Student: What is the target, and where does the binder meet it?

Tutor: It is a DUF1488 domain-containing protein from Shewanella. The site is a mostly helical surface that mixes hydrophobic, polar and charged side chains.

Student: The target sequence is: MNQSVIFGDSCQWDTDRSSVHFVAQQQGMTIDCYINLAALLALSGLEEAQPQQVIALFEQFRFDIEDRAQELIDQEAVDEQGCLVINSI

The binder is an antibody Fv, which starts as: VH: EVQLVQSGAEVKKPGESLRISCKGSGYTSTKYYITWVRQMPGKGLEWMGRIYPGDSDTNYSPSFQGHVTISADKSISTAYLQWSSLKASDTAMYYCARSLGPFSGLLAYWGQGTLVTVSS VL: DIQMTQSPSSLSASVGDRVTITCRASQSIRSVLNWYQQKPGKAPKLLIYATMILQSGVPSRFSGSGSGTDFTLTISSLQPEDFATYYCQQSYDRLNLTFGQGTKVEIK

This is the structural model for those sequences.
Amino acid sequence: MNQSVIFGDSCQWDTDRSSVHFVAQQQGMTIDCYINLAALLALSGLEEAQPQQVIALFEQFRFDIEDRAQELIDQEAVDEQGCLVINSI
Amino acid sequence: EVQLVQSGAEVKKPGESLRISCKGSGYTSTKYYITWVRQMPGKGLEWMGRIYPGDSDTNYSPSFQGHVTISADKSISTAYLQWSSLKASDTAMYYCARSLGPFSGLLAYWGQGTLVTVSS
Amino acid sequence: DIQMTQSPSSLSASVGDRVTITCRASQSIRSVLNWYQQKPGKAPKLLIYATMILQSGVPSRFSGSGSGTDFTLTISSLQPEDFATYYCQQSYDRLNLTFGQGTKVEIK
Repeated sequence: MNQSVIFGDSCQWDTDRSSVHFVAQQQGMTIDCYINLAALLALSGLEEAQPQQVIALFEQFRFDIEDRAQELIDQEAVDEQGCLVINSI
Repeated sequence: EVQLVQSGAEVKKPGESLRISCKGSGYTSTKYYITWVRQMPGKGLEWMGRIYPGDSDTNYSPSFQGHVTISADKSISTAYLQWSSLKASDTAMYYCARSLGPFSGLLAYWGQGTLVTVSS
Repeated sequence: DIQMTQSPSSLSASVGDRVTITCRASQSIRSVLNWYQQKPGKAPKLLIYATMILQSGVPSRFSGSGSGTDFTLTISSLQPEDFATYYCQQSYDRLNLTFGQGTKVEIK
């Protein structure tokens, strides 16, 4: 009840956005979160990754990604569609 | 380039105190976990614990809780591993390591090691 | 506490052989499994992370596979410089990392 943000366990690749989709909740409100491929590559130091590697990268760096998402949520940095988009960490 | 430089080898007697150091350079020292790893002679790697130097938040492996102290001085980009009373069984190589991401446990960068020998 | 068990503890192989090392976790760690190489007298070196992703500078003869609890490191054609001890490590629980006991690879 007293936590400002809770992150779900699941994530999936979104081809249309070239991003990994994951979910946060703040006071019962669902926030759709995305981290784009470029940000994942920069975080890991890779030049490229196949879609099947991208989920493994997300899981490896999940806490780094969630920490960044928390910062953006605290800044109310959602886009016009109400989505949180991580372009850099 | 990221570098972790550890203090030199130590020869001690049981009951003595010791603090060894790990100085980081080439990155923002307050933003990455620093991890300590023990390797006893002829044995494998053991995770001892880690510290986030930015706020000194520290976690220990259950095997090392209460036996060592991990600390940091962020003003000089240095993490420490400390014993108040060494035992012969503390004879080992001690490594510090930095994670690849700020909070991941992926140990991408390693110090050169500090050999600690405890004998009477 | 997530226990990591490697097999075998040691092996001897010839240059050119295919070498396989296994690692089992006591509970699911999804794909958050890393491999390190350590040569005598040297610090460990990160080899593979996220089960299958090669660290920069690691030769393509190294590969990793698996998920959940069962993981494998493979060296497709063993080279003289691959004489080392290999450790798996889970970073799924980043508050209590654990290593396997190590696999020593000796060149015949």

How should I read the residue names and outcomes?

Tutor: Binder residues carry HC or LC for heavy or light chain, unprefixed residues are the target's, and numbering is sequential along each chain. All structures and outcomes here are computed, and none is confirmed by experiment. Each round builds on the running best, initially the starting design, and is compared with it.

Student: What does HC S104→F + LC M52→L do?

Tutor: It is predicted to impair binding severely. In CDR-H3, HC S104 rests against F61, whereas the phenylalanine finds no stable partner. LC 52, in CDR-L2, moves from A56 to Q52 and Q53. HC L100 loses F61, HC P102 loses D64, and HC F103 trades its backbone hydrogen bond to D64 for contacts with L43, F61 and I89. The added bulk may displace CDR-H3, though neither replacement is isolated.

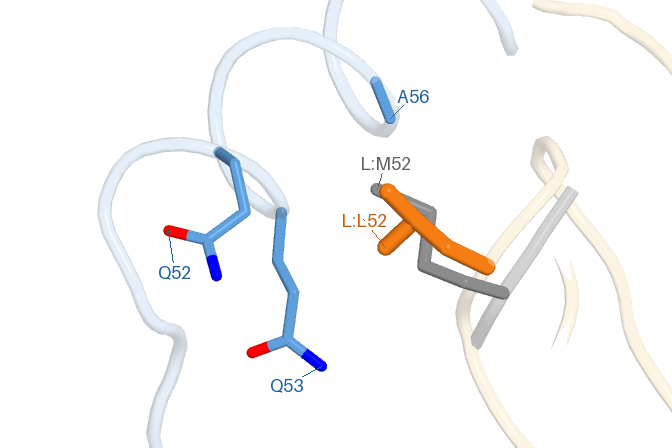
LC M52→L near Q52, Q53 and A56, with the old side chain gray, the new one orange and target residues blue. Each close-up shows one of several predicted models, with close polar atoms joined by dashes; the discussion ignores those that don't recur across predictions.

Student: And HC S104→N?

Tutor: Computed binding stays about level. The asparagine keeps F61 and reaches D64 with a hydrogen bond, a natural pairing of amide and carboxylate. LC A50 also gains packing and a backbone hydrogen bond with Q60. These additions bring no clear benefit, so the serine stays.

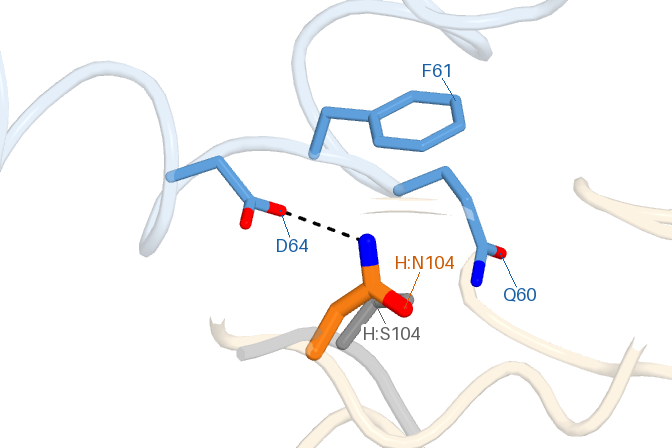
HC S104→N with Q60, F61 and D64.

Student: What about LC R30→S?

Tutor: Computed binding goes down. This CDR-L1 arginine forms salt bridges with D9 and E59, despite lying near the positive R62. Serine only grazes E59, and a new backbone hydrogen bond from LC A50 to Q60 does not compensate. The side chain is probably too short to cover this patch.

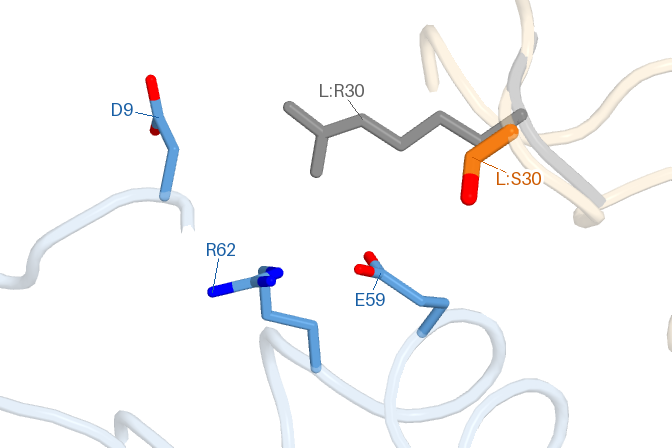
LC R30→S beside D9, E59 and R62.

Student: How does HC L106→I + LC A50→T fare?

Tutor: It is a far poorer predicted binder. HC L106 in CDR-H3 originally lies against Q60, and LC A50 in CDR-L2 against A56. The variant cannot be placed reliably, so its contacts are unknown. Both new side chains branch near the backbone and might crowd the helix, but either could be responsible.

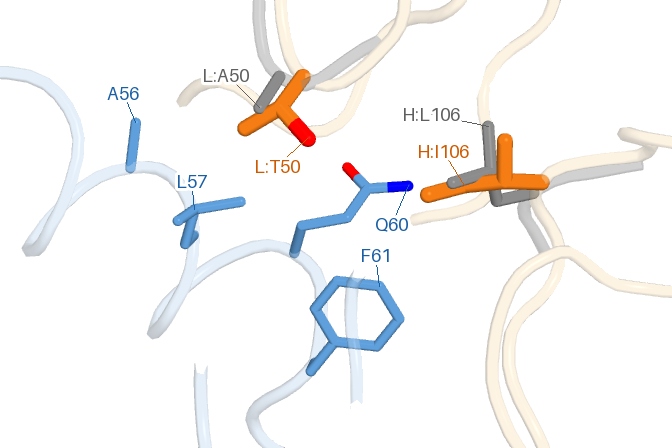
HC L106→I + LC A50→T with A56, L57, Q60 and F61.

Student: What happens with LC Y49→H + LC M52→H?

Tutor: The pair is predicted to impair binding. The framework residue LC Y49 hydrogen-bonds to the backbone of S44, while the shorter histidine leans on F61 instead. LC 52 shifts from A56 to Q53. Losing either the hydroxyl's reach or methionine's nonpolar contact could explain the decline.

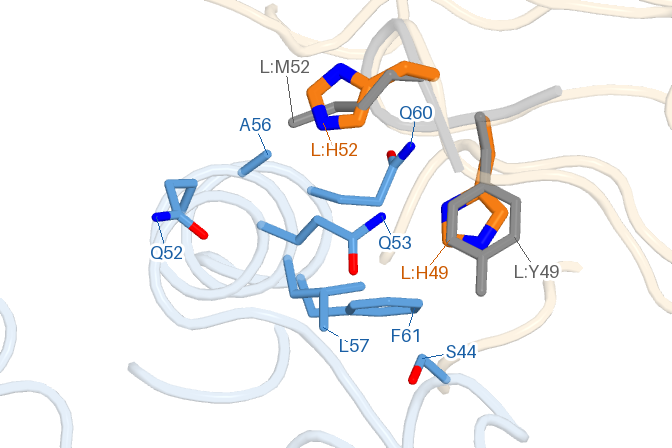
LC Y49→H + LC M52→H amid target residues including S44, Q53, A56 and F61.

Student: And LC V32→S?

Tutor: It is predicted to be very damaging. The CDR-L1 valine sits against E59 and Q60, and with serine no dependable arrangement of the complex emerges. Even polar residues like these have hydrocarbon stems, which presumably suit a compact nonpolar neighbour better than a small hydroxyl group.

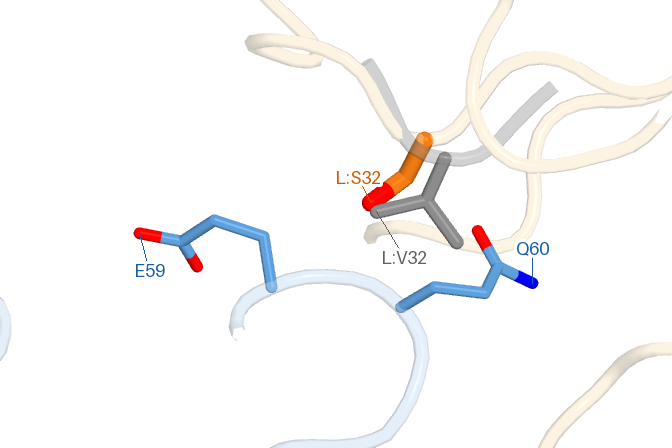
LC V32→S next to E59 and Q60.

Student: What comes of HC L100→G + LC V32→Y?

Tutor: Computed binding drops steeply. Glycine removes the CDR-H3 side chain that touches F61, and tyrosine puts a large ring where valine meets E59 and Q60. A gap at one spot or crowding at the other is plausible, but the variant's placement is too uncertain to tell.

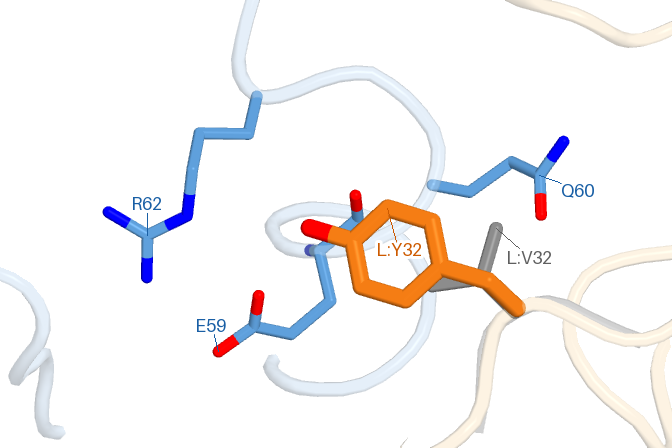
LC V32→Y, laid onto the earlier design's pose, with E59, Q60 and R62.

Student: How about HC L106→F + LC A50→P?

Tutor: This is predicted to impair binding greatly. No trustworthy complex shows what becomes of the leucine's contact with Q60 or the alanine's with A56. Phenylalanine needs more room, and proline restricts the backbone and removes its amide hydrogen, so either might spoil a close fit.

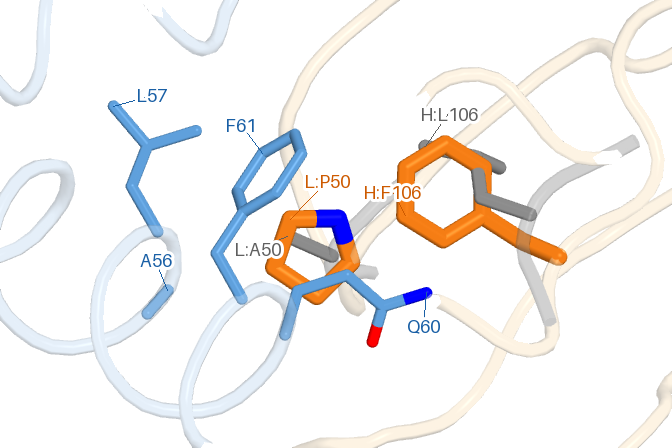
HC L106→F + LC A50→P around A56, L57, Q60 and F61.

Student: What does LC N34→R do?

Tutor: It makes a much poorer predicted binder. The asparagine, at the end of CDR-L1, only brushes Q60, and the arginine variant has no reliable placement. This position usually lies near the junction of the antibody's chains, where a long charged side chain may not fit.

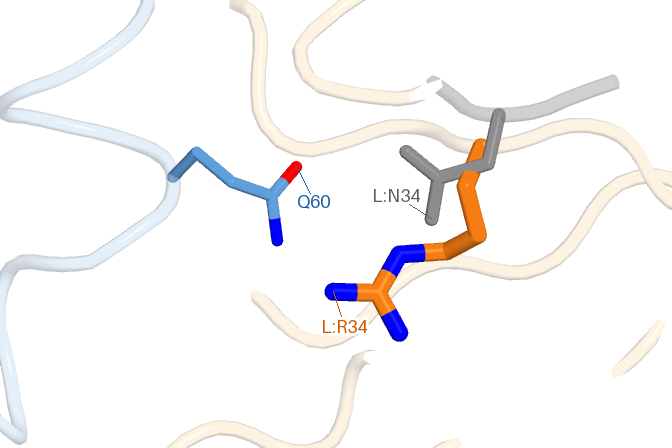
LC N34→R near Q60.

Student: And HC G101→T?

Tutor: It is predicted to improve binding and becomes the running best. The CDR-H3 glycine hardly reaches F61 and D64, whereas threonine nestles against L43 and F61 and hydrogen-bonds to D64. Its methyl and hydroxyl seem suited to this border between hydrophobic and acidic surface.

Elsewhere, LC S31 meets A56, LC Y49 meets F61, and the LC A50 backbone bonds to Q60. HC P102 loosens from D64, and LC R30 loses its salt bridge with D9.

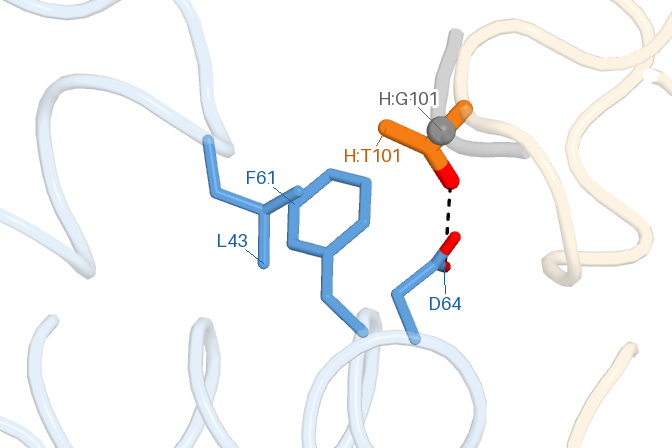
HC G101→T with L43, F61 and D64.

Student: With that threonine kept, what about HC P102→I + LC N34→V?

Tutor: The pair is predicted to be tolerated, without clear gain, and is not kept. The proline skims D64, while isoleucine, which has a backbone amide hydrogen, forms a backbone hydrogen bond to it. LC 34 still only brushes Q60. LC R30 regains its D9 salt bridge and LC Y49 touches Q60, but HC T101 loses L43, so the changes may cancel.

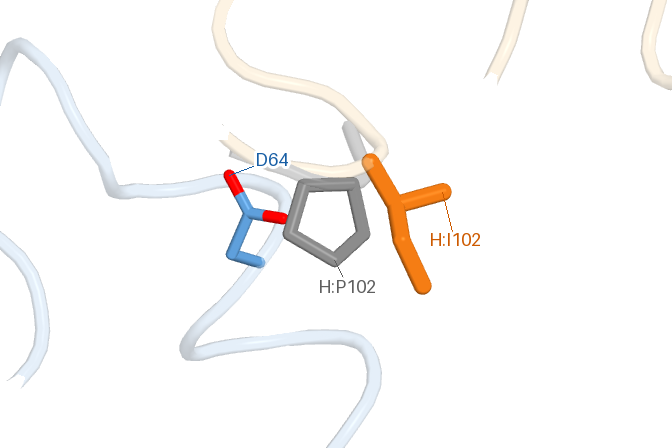
HC P102→I beside D64.

Student: What is the effect of HC L100→H + LC R94→P?

Tutor: Computed binding goes up, and both replacements join the running best. Histidine preserves the leucine's contact with F61 and adds a hydrogen bond to the S44 backbone. In CDR-L3, proline lies against F63 as arginine does. A ring that both packs and bonds may help, as may a stiffer CDR-L3, but this round cannot separate them.

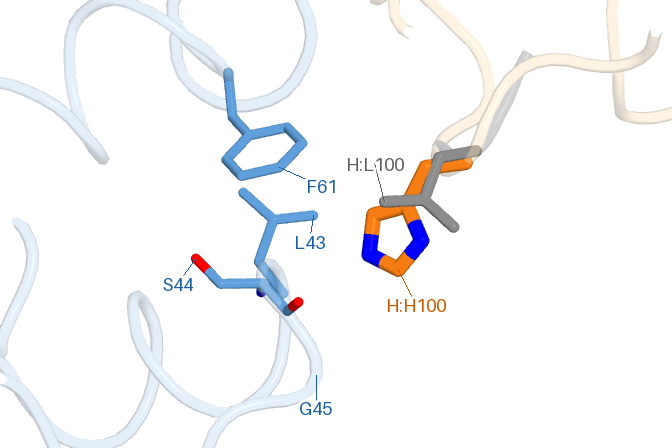
HC L100→H with L43, S44, G45 and F61.

Student: How does HC F103→L + HC L106→H compare?

Tutor: Predicted binding is about the same, so the running best stands. Leucine keeps the phenylalanine's contacts with F63, D64 and D67 and its backbone bond to D64, suggesting that aromaticity is dispensable. HC 106 retains F61 and now touches and hydrogen-bonds to Q60. LC N34 and LC Y49 also engage Q60, but LC S91 loses its bond there, HC H100 its bond to S44, and LC I53 its contact with L57.

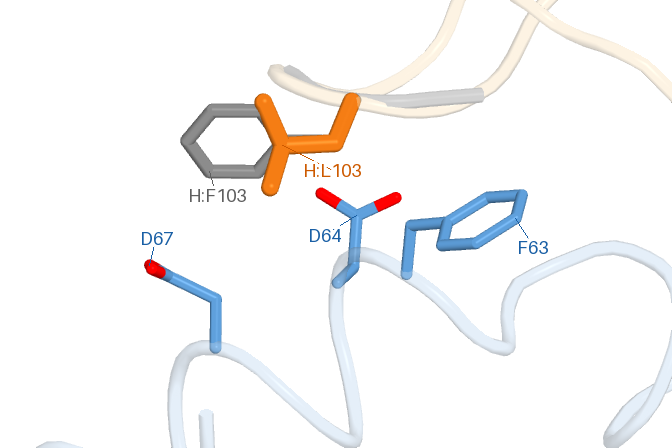
HC F103→L alongside F63, D64 and D67.

Student: And LC S91→G + LC Y92→N?

Tutor: These are predicted to be neutral together and are not carried forward. In CDR-L3, glycine gives up the serine's hydrogen bond to Q60, while LC 92 stays at the fringe of F63. LC R30 switches its salt bridge from E59 to D9, and the LC S31 backbone bonds to E59, perhaps offsetting the loss.

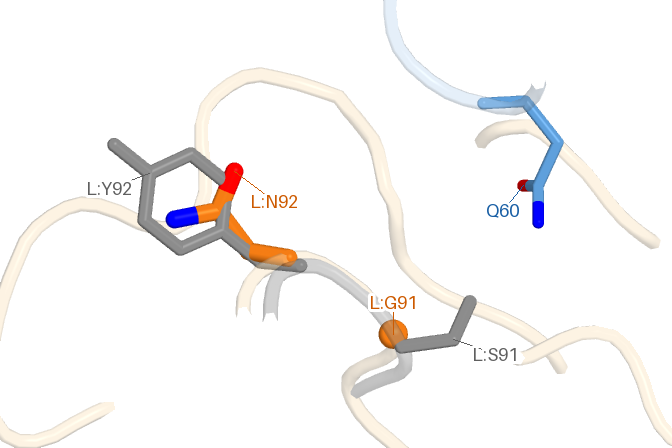
LC S91→G + LC Y92→N near Q60.

Student: What about HC S104→Q + LC Y92→R?

Tutor: Computed binding falls sharply. Glutamine keeps the serine's contact with F61 and its backbone bond to D64, while adding packing against Q60 and a hydrogen bond to that residue's backbone. The arginine grazes D9 as well as F63. However, HC H100 loses its S44 bond and HC L106 leaves F61. The longer glutamine may disturb CDR-H3, but the arginine could share the blame, and the contacts do not fully explain so large a fall.

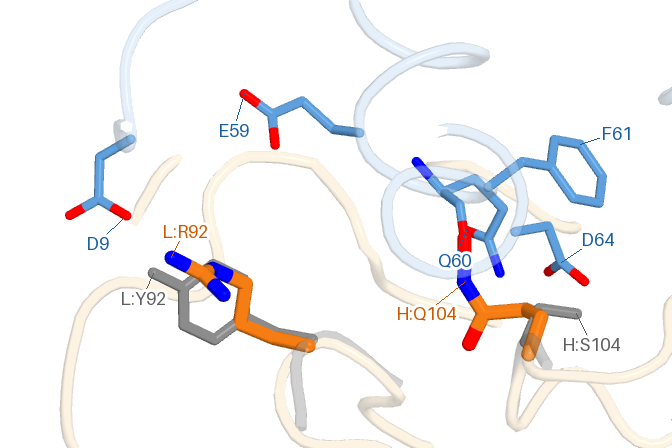
HC S104→Q + LC Y92→R with D9, E59, Q60, F61 and D64.

Student: What does LC R30→I give?

Tutor: It gives a comparable predicted binder, and the arginine stays. In the running best, that arginine bonds to the D9 backbone and pairs with E59, close to R62. Isoleucine simply rests against E59. LC N34 and LC Y49 gain Q60, while LC S31 loses A56. Packing and relief from charge repulsion may balance the lost polar bonds.

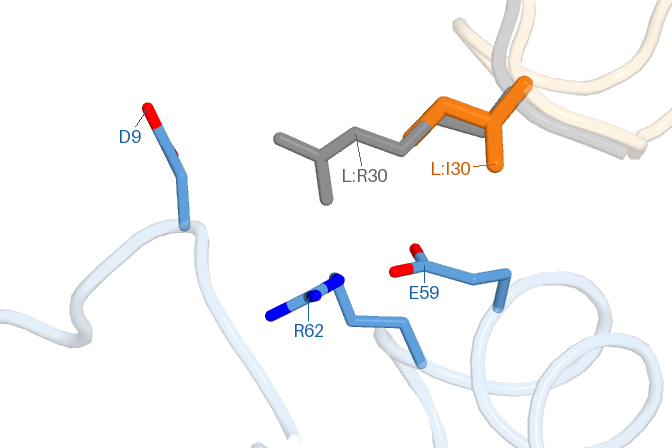
LC R30→I among D9, E59 and R62.

Student: How does HC L106→M fare?

Tutor: Computed binding hardly moves, so leucine remains. Methionine keeps F61 and also reaches Q60, its flexible chain apparently adapting to the space. LC N34 hydrogen-bonds to Q60 and LC Y49 touches it, but HC H100 loses its bond to S44.

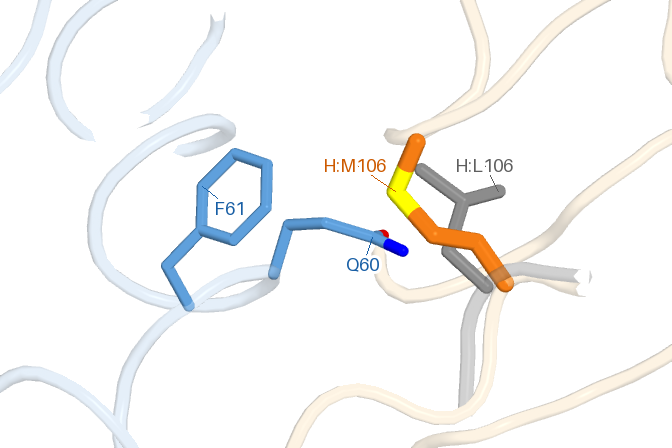
HC L106→M beside Q60 and F61.

Student: And LC R30→E?

Tutor: The charge reversal is predicted to be tolerated, with no real gain, and is not kept. Glutamate gives up the arginine's bonds to D9 and E59 and forms a salt bridge with R62. It lies against E59 despite their like charges, and the LC S31 backbone bonds to E59. With both charges on this patch, either sign seems to meet attraction and repulsion.

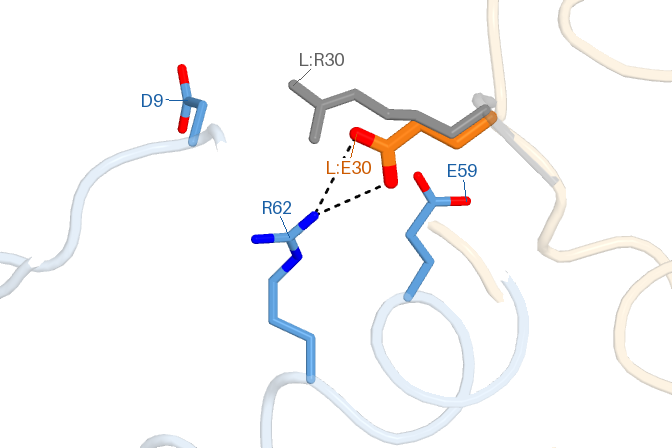
LC R30→E with D9, E59 and R62.

Student: Which design comes out best overall?

Tutor: The one carrying HC L100→H + HC G101→T + LC R94→P. It is a far better predicted binder than the start, with a confidently modelled interface.

Its sequence is: VH: EVQLVQSGAEVKKPGESLRISCKGSGYTSTKYYITWVRQMPGKGLEWMGRIYPGDSDTNYSPSFQGHVTISADKSISTAYLQWSSLKASDTAMYYCARSHTPFSGLLAYWGQGTLVTVSS VL: DIQMTQSPSSLSASVGDRVTITCRASQSIRSVLNWYQQKPGKAPKLLIYATMILQSGVPSRFSGSGSGTDFTLTISSLQPEDFATYYCQQSYDPLNLTFGQGTKVEIK

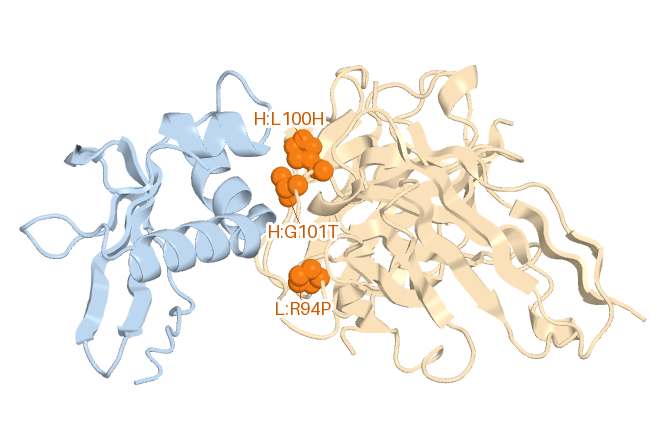
The whole final complex, with the target pale blue, the binder pale orange and side chains that differ from the start as orange spheres.

Student: So what does this target want from a binder?

Tutor: The predictions favor a CDR-H3 that surrounds F61 and hydrogen-bonds to D64. Threonine at HC 101 serves both purposes and is the only isolated gain. Histidine at HC 100, bonding to S44, is favored together with proline at LC 94, against F63. HC 103 accepts phenylalanine or leucine, HC 104 serine or asparagine, and HC 106 leucine, methionine or, in one pairing, histidine.

On the light chain, they favor valine at LC 32 against E59 and Q60, with LC A50 close to A56 and Q60 and LC I53 covering L46 and L57. At LC 30, reaching E59 seems to matter more than charge, although the serine comparison comes from an earlier design.

They argue against serine at LC 30 or LC 32 and arginine at LC 34. Phenylalanine or glutamine at HC 104, threonine or proline at LC 50, tyrosine at LC 32 and histidines at LC 49 and LC 52 also look risky, but that evidence comes only from paired replacements.